Designing an antibody Fv against a halobacterial HVO-2833 C-terminal domain-containing protein

The target, an HVO-2833 C-terminal domain-containing protein from Halobacteria (possibly a single domain of it): MSELLPATLCCHTLVIDSEARTQSYCLLLLGHVDVDRDELHDQAVKYDIDTLVEDPLTYLDTSGEQRTSRLPEWKDFQELAEDYRVTA

The starting antibody Fv, with heavy-chain and light-chain variable domains: VH: EVQLVESGGALVQPGRSLRLSCAASGFSFSFYIMHWVRQAPGKGLEWVSGIVLSGSPLGYADSVKGRFTISRDNAKNSLYLQVNSLRAEDTALYYCVKQGGPGSINPDRKDLLTYWGQGTLVTVSS VL: DIVMTQFPLSLPVTPGEPASISCRSSQSLHPFEGYTRLDWYLQKPGQSPQLLIYLASIRYSGVPDRFSGSGSGTDFTLKISRVEAEDVGVYYCMQYLSRLTFGQGTRLEIK

The two are predicted to dock like this:
């Protein structure tokens, strides 16, 4: 029984490692995959990391205007996202 | 189902203050940006302010800067707008608006920028 | 701030005829994910705004086929192929790339 939903994967990744590269990977998952935020919220609360997940969501929702220091500049994320979209 | 119910609008004299509230239900409120949008009688829609998940404001329309304060209480699923030093030009119907996340294109599950309350009326007159 | 400009501001239409409303943004609404953050709303008298079109071109559930949206970058159009009496109201374009900004509105009325 393995539930590797995008929301669960993002939460597990952030619990293990909150470095900039790992946060960028979660940003790609959240922005690329049609993640149900109500489901994401349930998972984040379950693992007691809902506050941690708010930062990448806010970043995506504000096109990088509001970001923590662990998140990349918006144009750097845009470059990463374009590279990911091409290879996917 | 998503529901947004505004309250706190009243008829007041210039210079007074009100606190507008929006009770939210049917979604995980703490994971969504929220907005206040107003409409003066017979006029168009004007964005007032927005607030990110953690409670930091996105900014304020120039017409309300320094007088209005947006806030939220995620434990109570509630959005607030403190409206101070009210002027006649603040007379409007004030809508609570839910914003969805970027990148969602699934029409069966997404149109999150489309949920508006019915509004609460603020009338400022001498 | 992104400024949204609508044309025309007033649009009298004979029932059964087509209508076209233009919206222009002061900067491109093209986000990093390739989705245009542009909606169209209809506000009927005494009602809250209701969504017609999102992501510039996608009809919201329950919106009749006669409504269509198009455009990219900075220039967008809402078309009604055959105007009906219930289409009367004020139409707004709105961007949500950066905060929320509305066009001035286009009042559609039956002449």
């Amino acid at each position: 029984m393995s539930e590797l939903l995008p929301a669960t994967l993002c939460c597990h990744t952030l619990v293990i490692d909150s470095e900039a590269r790992t946060q960028s990977y979660c940003l790609l998952l959240l922005g690329h995959v049609d993640v149900d935020r109500d489901e994401l919220h349930d998972q984040a609360v379950k693992y007691d990391i809902d506050t941690l997940v708010e930062d990448p969501l806010t970043y995506l929702d504000t096109s990088g205007e509001q970001r923590t220091s662990r998140l990349p500049e918006w144009k750097d994320f845009q470059e990463l996202a374009e590279d990911y979209r091409v290879t996917a | 189902e998503v529901q947004l119910v505004e309250s706190g609008g009243a008829l007041v004299q210039p210079g007074r203050s009100l606190r507008l509230s929006c009770a939210a239900s049917g979604f995980s409120f703490s994971f969504y940006i929220m907005h206040w949008v107003r409409q003066a009688p017979g006029k168009g829609l004007e964005w007032v302010s927005g607030i990110v998940l953690s409670g930091s404001p996105l900014g304020y329309a120039d017409s309300v800067k320094g007088r209005f304060t947006i806030s939220r209480d995620n434990a109570k699923n509630s959005l607030y707008l403190q409206v101070n030093s009210l002027r006649a030009e603040d007379t409007a119907l004030y809508y609570c608006v839910k914003q969805g996340g970027p990148g969602s294109i699934n029409p069966d599950r997404k149109d999150l920028l489309t949920y508006w309350g019915q509004g609460t009326l603020v009338t400022v007159s001498s | 701030d992104i400024v949204m400009t609508q044309f025309p501001l007033s649009l009298p239409v004979t029932p059964g005829e087509p209508a076209s409303i233009s919206c222009r943004s002061s900067q491109s609404l093209h986000p990093f994910e390739g989705y245009t953050r542009l909606d169209w709303y209809l506000q009927k008298p005494g009602q809250s705004p209701q969504l017609l079109i999102y992501l510039a071109s996608i009809r919201y559930s329950g919106v009749p086929d006669r409504f269509s949206g198009s455009g990219s970058g900075t220039d967008f159009t809402l078309k009604i192929s055959r105007v009906e009496a219930e289409d009367v109201g004020v139409y707004y374009c709105m961007q949500y790339l950066s905060r929320l900004t509305f066009g001035q509105g286009t009042r559609l009325e039956i002449k």

The site is a largely helical, acid-rich surface. Heavy-chain CDR-H1 lies against target R37, D38, L40, H41 and the helix spanning D50 to L57. CDR-H2 reaches target E54, L57, T58 and Q66, CDR-H3 meets target D34 and D61, and light-chain CDR-L1 touches target S63, W74 and Q78. Residues are numbered sequentially along each chain, without an antibody numbering scheme.

Every structure and every verdict on binding here comes from computation, not from experiment. Each candidate is made from the best design so far, called the incumbent, and is compared with it.

Q: Heavy-chain L53, in CDR-H2, rests against target E54 and L57. What does L53T do?

A: By the model, this candidate is less likely to bind. No reliable pose emerges, so its contacts cannot be read. Threonine is shorter and more polar than leucine and may cover target L57 poorly, but that is only a guess. L53 stays.

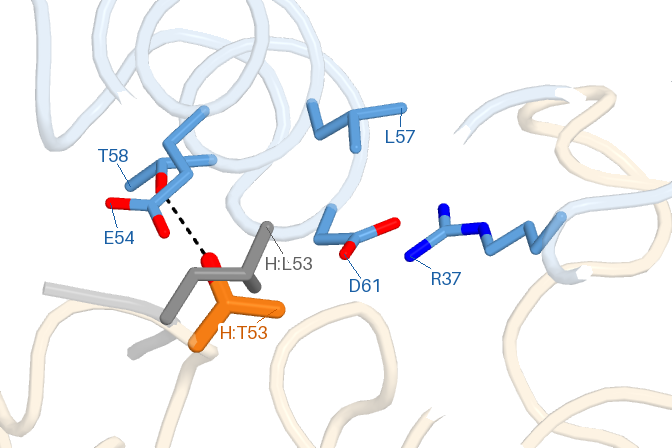
Heavy-chain L53T near target E54, L57 and T58, with the old side chain in gray, the new one in orange and target residues in blue. Here and below, any dashes link polar atoms that lie close in one sampled model; only those that persist from model to model count as bonds in the text.

Q: Light-chain F32, in CDR-L1, lies against target W74 and Q78. How does the larger ring of F32W fare?

A: The predicted chance of binding is about the same. Tryptophan makes no lasting contact with the target, which suggests that the original packing contributes little. The incumbent is unchanged.

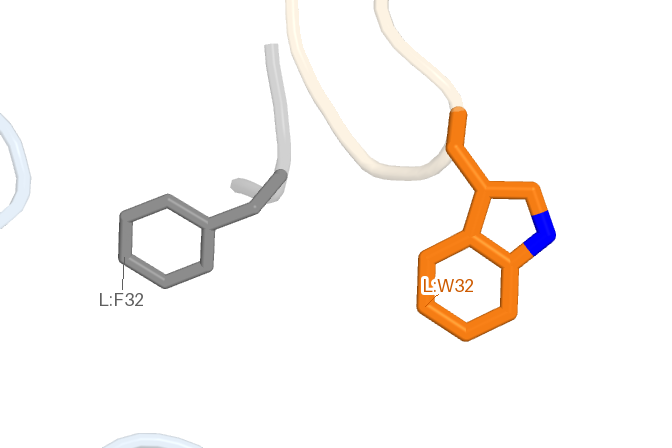
Light-chain F32W, with the old binder overlaid on the new pose and no target residue near enough to draw.

Q: Heavy-chain V52, in CDR-H2, contacts target T58 and Q66. What follows from V52L?

A: The model finds binding neither more nor less likely. The pose shifts, leucine meets target T62 and Q66, and heavy-chain F31 comes away from target A44. The longer side chain seems to trade one contact for another, and V52 is retained.

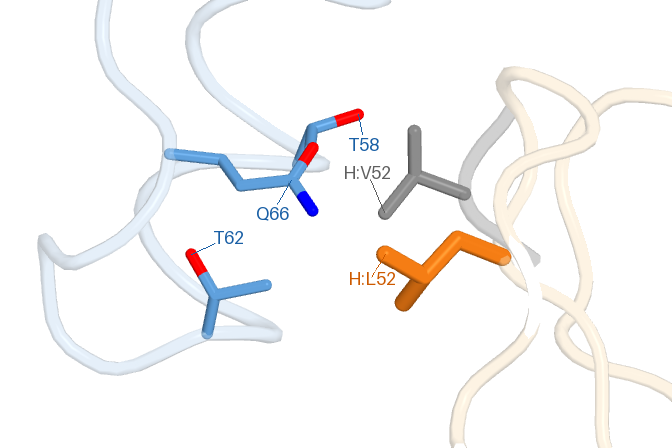
Heavy-chain V52L beside target T58, T62 and Q66.

Q: Heavy-chain N106, in CDR-H3, only grazes target D34. What happens with N106R?

A: This candidate is far more likely to bind, by the model, and becomes the incumbent. The pose shifts and arginine lies against target V33 and D34. The backbone of heavy-chain S104 gains a hydrogen bond to target R37, and heavy-chain P107 settles against target G31 and A88, although heavy-chain F31 leaves target A44. A long, positive side chain suits this acidic loop and probably helps seat the rest of CDR-H3.

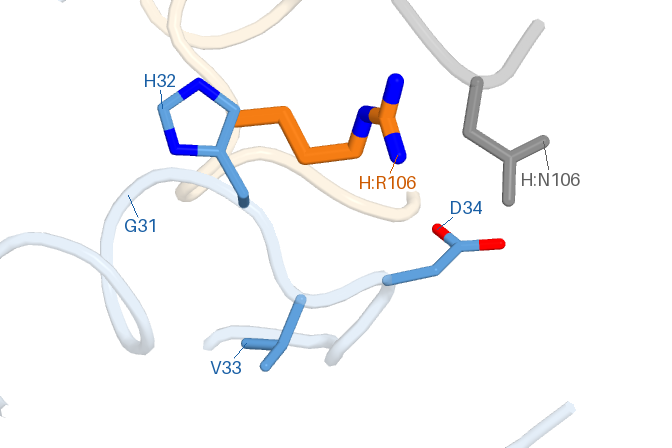
Heavy-chain N106R near target G31, H32, V33 and D34, with the old binder overlaid on the new pose.

Q: Heavy-chain F27, in CDR-H1, makes only glancing contact with target D38. What is the effect of F27V?

A: Binding becomes less likely in the model, so F27 stays. Valine still just brushes target D38, and heavy-chain K110 gains a hydrogen bond to the backbone of target L60. These contacts do not explain the decline. An aromatic ring here often supports the fold of CDR-H1, and valine may be too small for that job.

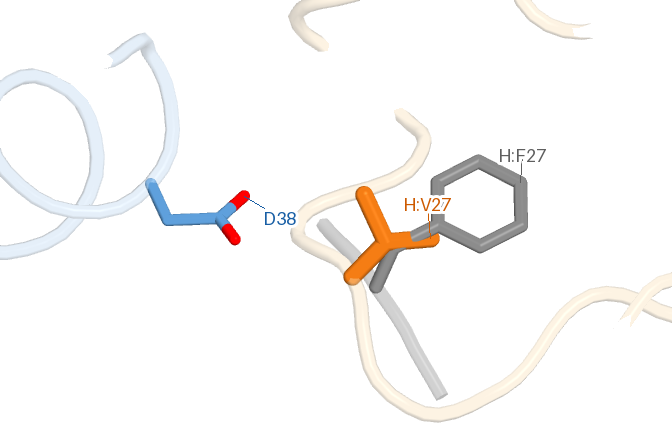
Heavy-chain F27V beside target D38.

Q: Light-chain R37, in CDR-L1, initially hydrogen-bonds to target S63 but has no stable target contact in the incumbent. How does R37Y compare?

A: The model rates it less likely to bind, and it is set aside. Tyrosine hardly reaches target S63. The backbone of heavy-chain P57 gains a hydrogen bond to target Q66, but heavy-chain S104 loses its backbone bond to target R37, and heavy-chain P107 leaves target A88. The cost may be indirect, through a less well seated CDR-H3.

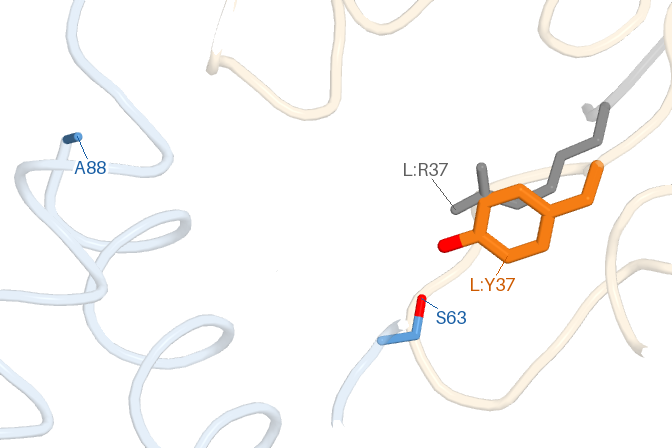
Light-chain R37Y near target S63 and A88.

Q: Heavy-chain F31, in CDR-H1, nestles among target R37, L40, H41, D50, V53, E54 and L57, and its backbone hydrogen-bonds to target R37. What does the added hydroxyl of F31Y bring?

A: The candidate is far less likely to bind, by the model. Tyrosine keeps those contacts and adds a hydrogen bond to the backbone of target D50. Elsewhere, heavy-chain S104 loses its backbone bond to target R37, and light-chain E33 moves away from target E82. Burying a hydroxyl in this partly hydrophobic pocket may cost more than the new bond repays, though the contacts alone hardly explain so large a drop. F31 is kept.

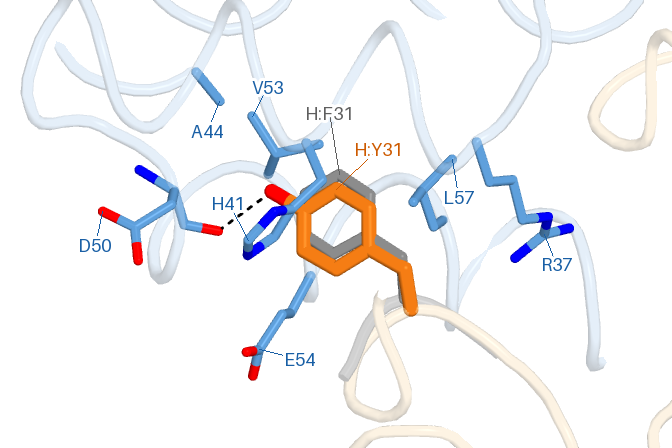
Heavy-chain F31Y among target R37, H41, A44, D50, V53, E54 and L57.

Q: Light-chain E33, in CDR-L1, sits close to target E82, which is also negative. Where does E33L lead?

A: It leads to a design that the model finds less likely to bind. Leucine rests on target E82, and the backbone of heavy-chain P57 gains a hydrogen bond to target Q66. Removing a like-charge pair would ordinarily help, so the contacts leave this result unexplained. The incumbent keeps E33.

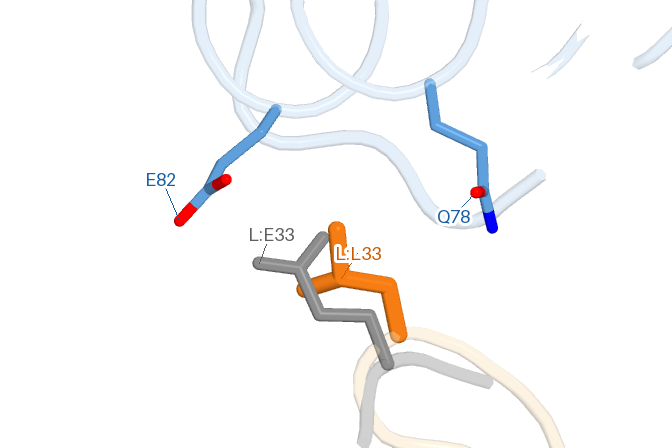
Light-chain E33L near target Q78 and E82.

Q: Heavy-chain S30, in CDR-H1, hydrogen-bonds to target H41. What comes of S30N?

A: The modelled likelihood of binding is essentially unchanged. Asparagine bonds to both H41 and E54 of the target, while heavy-chain S28 stops packing against target D38. The gain and loss may cancel, and the substitution is not carried forward.

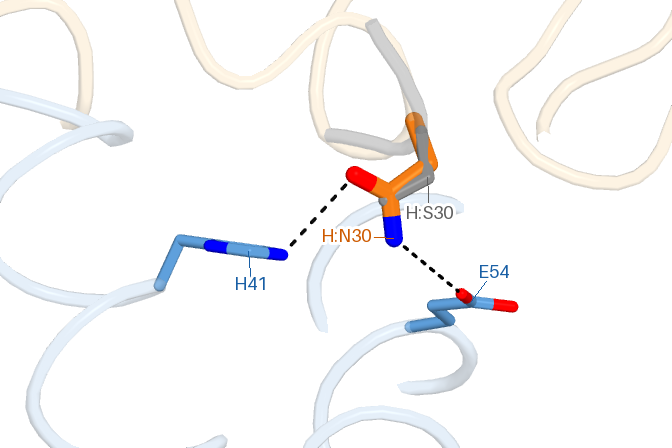
Heavy-chain S30N beside target H41 and E54.

Q: Heavy-chain I33, in CDR-H1, presses against target D61. How does I33T fare?

A: By the model it is more likely to bind, and T33 joins R106 in the new incumbent. Threonine hydrogen-bonds to target D61, and a hydroxyl is plausibly a better neighbour for a carboxylate than a hydrocarbon is. Heavy-chain K110 also gains a bond to the backbone of target L60. The improvement comes even though heavy-chain D111 now sits near the like charge of target D61.

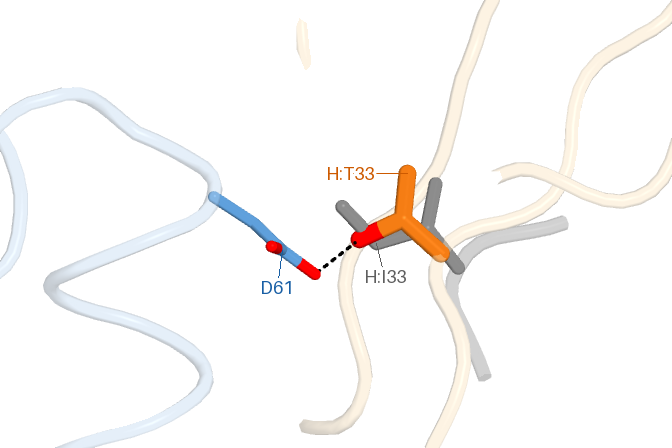
Heavy-chain I33T beside target D61.

Q: Heavy-chain P102, in CDR-H3, now only skims target D36. What does P102A do?

A: Alanine makes the design less likely to bind, by the model. It has no persistent target contact. Heavy-chain Y32 loses its hydrogen bonds to the backbone of target R37 and D38, and heavy-chain S104 loses its backbone bond to target R37. Proline's rigidity probably holds the loop in a shape that supports these bonds. P102 remains.

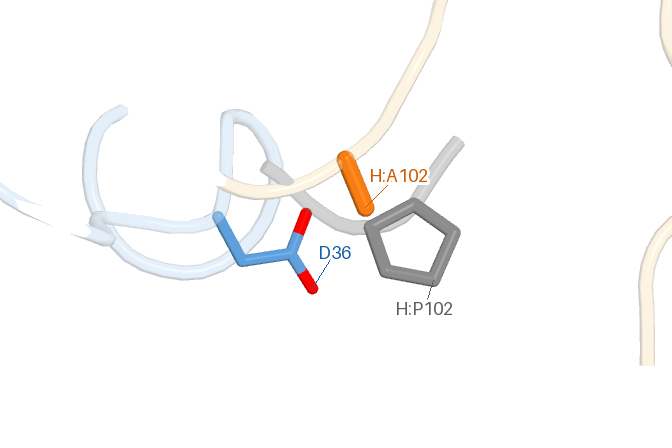
Heavy-chain P102A near target D36.

Q: Heavy-chain S104, in CDR-H3, lies against target R37, with hydrogen bonds involving the backbone of each. What happens with S104Y?

A: The model judges this candidate less likely to bind, and serine stays. Tyrosine lies against target G31 and makes none of the bonds to target R37. Heavy-chain I105 leaves target R37 and L40, and heavy-chain P107 leaves target G31. The ring appears too bulky for the serine's place and seems to displace its neighbours.

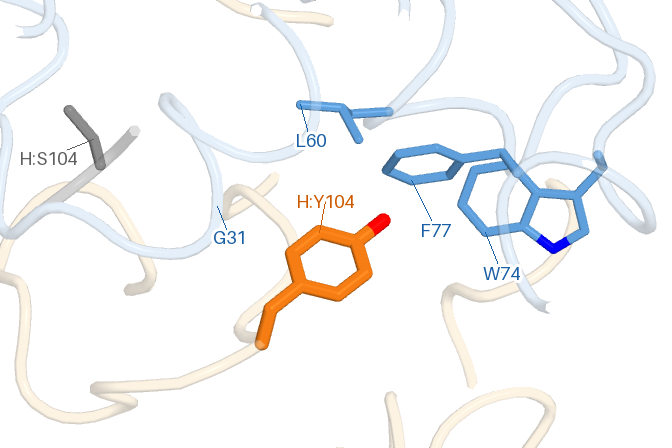
Heavy-chain S104Y with target G31, L60, W74 and F77, the old binder overlaid on the new pose.

Q: Light-chain Y35, in CDR-L1, has no consistent contact with the target. What is the effect of removing its hydroxyl with Y35F?

A: The result is more likely to bind, by the model, and takes over as incumbent, carrying heavy-chain T33 and R106 with it. Phenylalanine packs against target T87, while heavy-chain S30 gives up its hydrogen bond to target H41. Without a hydroxyl that needs water or a partner, the ring may settle more easily against the target's C-terminal end.

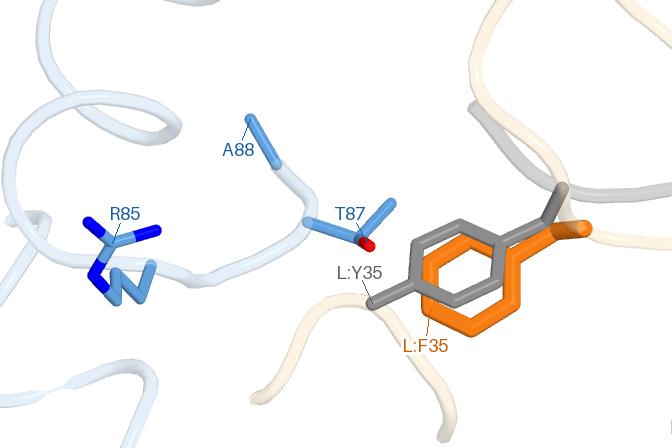
Light-chain Y35F near target R85, T87 and A88.

Q: In this incumbent, heavy-chain S104 hydrogen-bonds to target D36 through both side chain and backbone, and keeps its contacts with target R37. How does S104N compare?

A: Binding is far less likely, the model says. The pose shifts and asparagine holds no steady contact. Heavy-chain G103 loses its backbone bond to target D36, heavy-chain Y32 loses its bond to the backbone of target R37, and heavy-chain P107 leaves target G31. Heavy-chain S30 and F31 regain target H41 and A44 respectively, which does not compensate. Polarity alone seems insufficient here, and serine's small size probably matters too. S104 is retained.

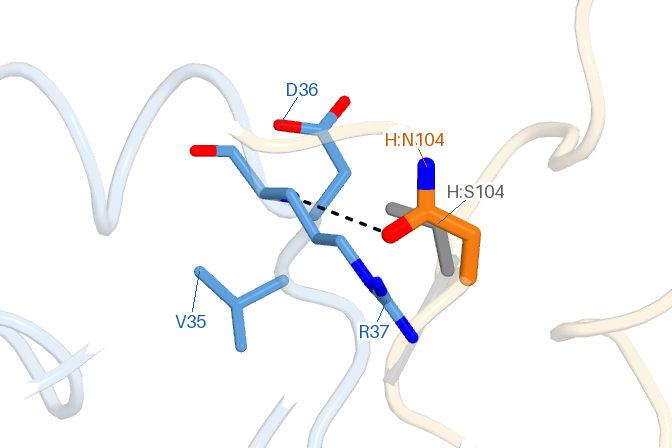
Heavy-chain S104N near target V35, D36 and R37.

Q: With light-chain F35 present and heavy-chain S104 bonded to target D36 and R37, what does heavy-chain S104Y do?

A: In this setting the model makes it far less likely to bind, and the incumbent stands. Tyrosine finds no stable partner. Heavy-chain G103 loses its bond to target D36, and heavy-chain F31 and Y32 lose contacts with target R37, while the same contacts with target H41 and A44 return. The penalty may exceed the earlier one because serine now has target D36 to lose as well.

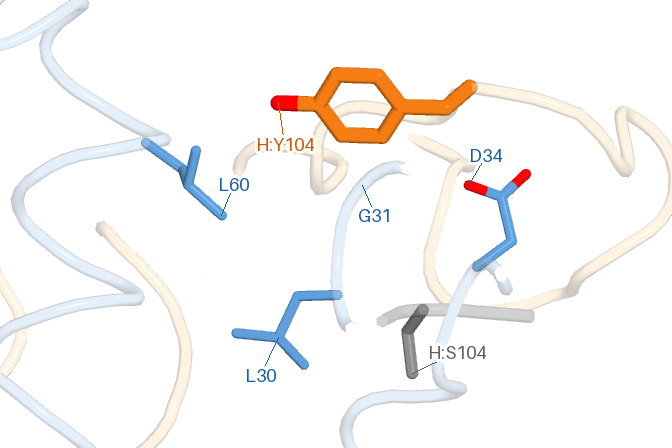
Heavy-chain S104Y with target L30, G31, D34 and L60, the old binder overlaid on the new pose.

Q: Heavy-chain F27 still touches target D38 only lightly. What follows from F27Q?

A: By the model, the candidate is far less likely to bind, and it is dropped. Glutamine packs against target D38, and heavy-chain F31 regains target A44. However, heavy-chain S28 loses its backbone bond and packing with target D38, and heavy-chain Y32 loses its bond to the backbone of target R37. Together with the valine result, this suggests that the phenylalanine serves mainly to shape CDR-H1.

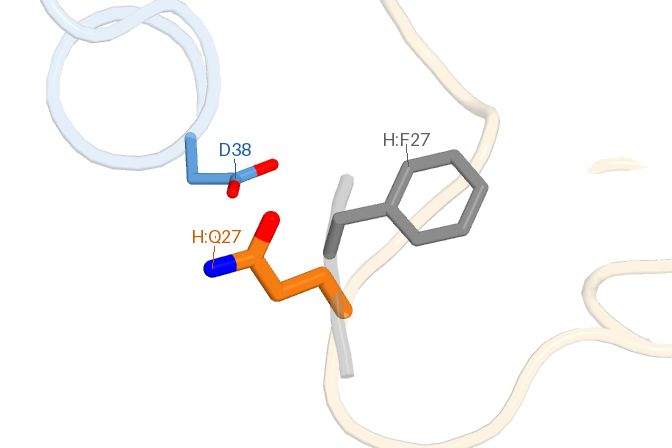
Heavy-chain F27Q beside target D38.

The best design overall carries heavy-chain I33T+N106R and light-chain Y35F. By the model it is far more likely to bind than the starting Fv, and its interface is predicted with confidence.

Its sequence is: VH: EVQLVESGGALVQPGRSLRLSCAASGFSFSFYTMHWVRQAPGKGLEWVSGIVLSGSPLGYADSVKGRFTISRDNAKNSLYLQVNSLRAEDTALYYCVKQGGPGSIRPDRKDLLTYWGQGTLVTVSS VL: DIVMTQFPLSLPVTPGEPASISCRSSQSLHPFEGFTRLDWYLQKPGQSPQLLIYLASIRYSGVPDRFSGSGSGTDFTLKISRVEAEDVGVYYCMQYLSRLTFGQGTRLEIK

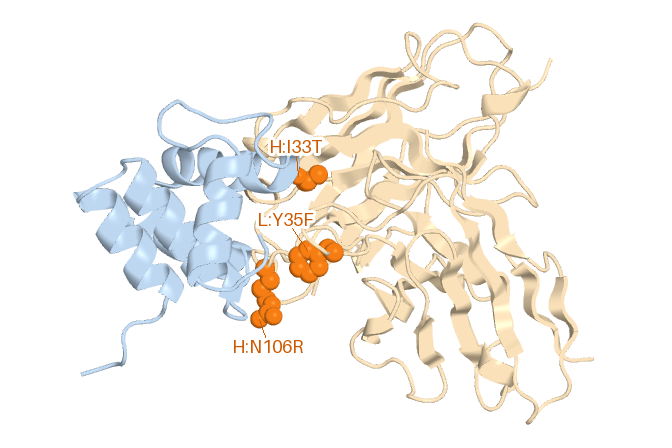
The whole final complex, with the target in pale blue, the binder in pale orange and the side chains that differ from the start as orange spheres.

The predictions favor a binder that grips the target from D34 to H41 with both CDR-H1 and CDR-H3. Target D34 suits long, positive side chains, and in the final design it forms salt bridges with heavy-chain R106 and R109. Target D36 and R37 suit a small serine at heavy-chain 104, bonded alongside the backbone of G103, while heavy-chain I105 covers target L30 and L40. Heavy-chain S28 and Y32 hydrogen-bond to target D38.

Nearby, the model prefers phenylalanine at heavy-chain 31 for the pocket lined by target L40, V53 and L57, and leucine at heavy-chain 53 against target E54 and L57. It favors threonine's hydroxyl at heavy-chain 33 for target D61, and a plain aromatic ring at light-chain 35 for target T87.

The predictions argue against enlarging heavy-chain S104, adding a hydroxyl to heavy-chain F31, or replacing heavy-chain F27 and P102, which touch little but probably shape their loops. Light-chain R37Y and E33L also lower the predicted chance of binding. An extra contact is not enough by itself, and candidates that give up hydrogen bonds to target D36, R37 or D38 are consistently less likely to bind, by the model.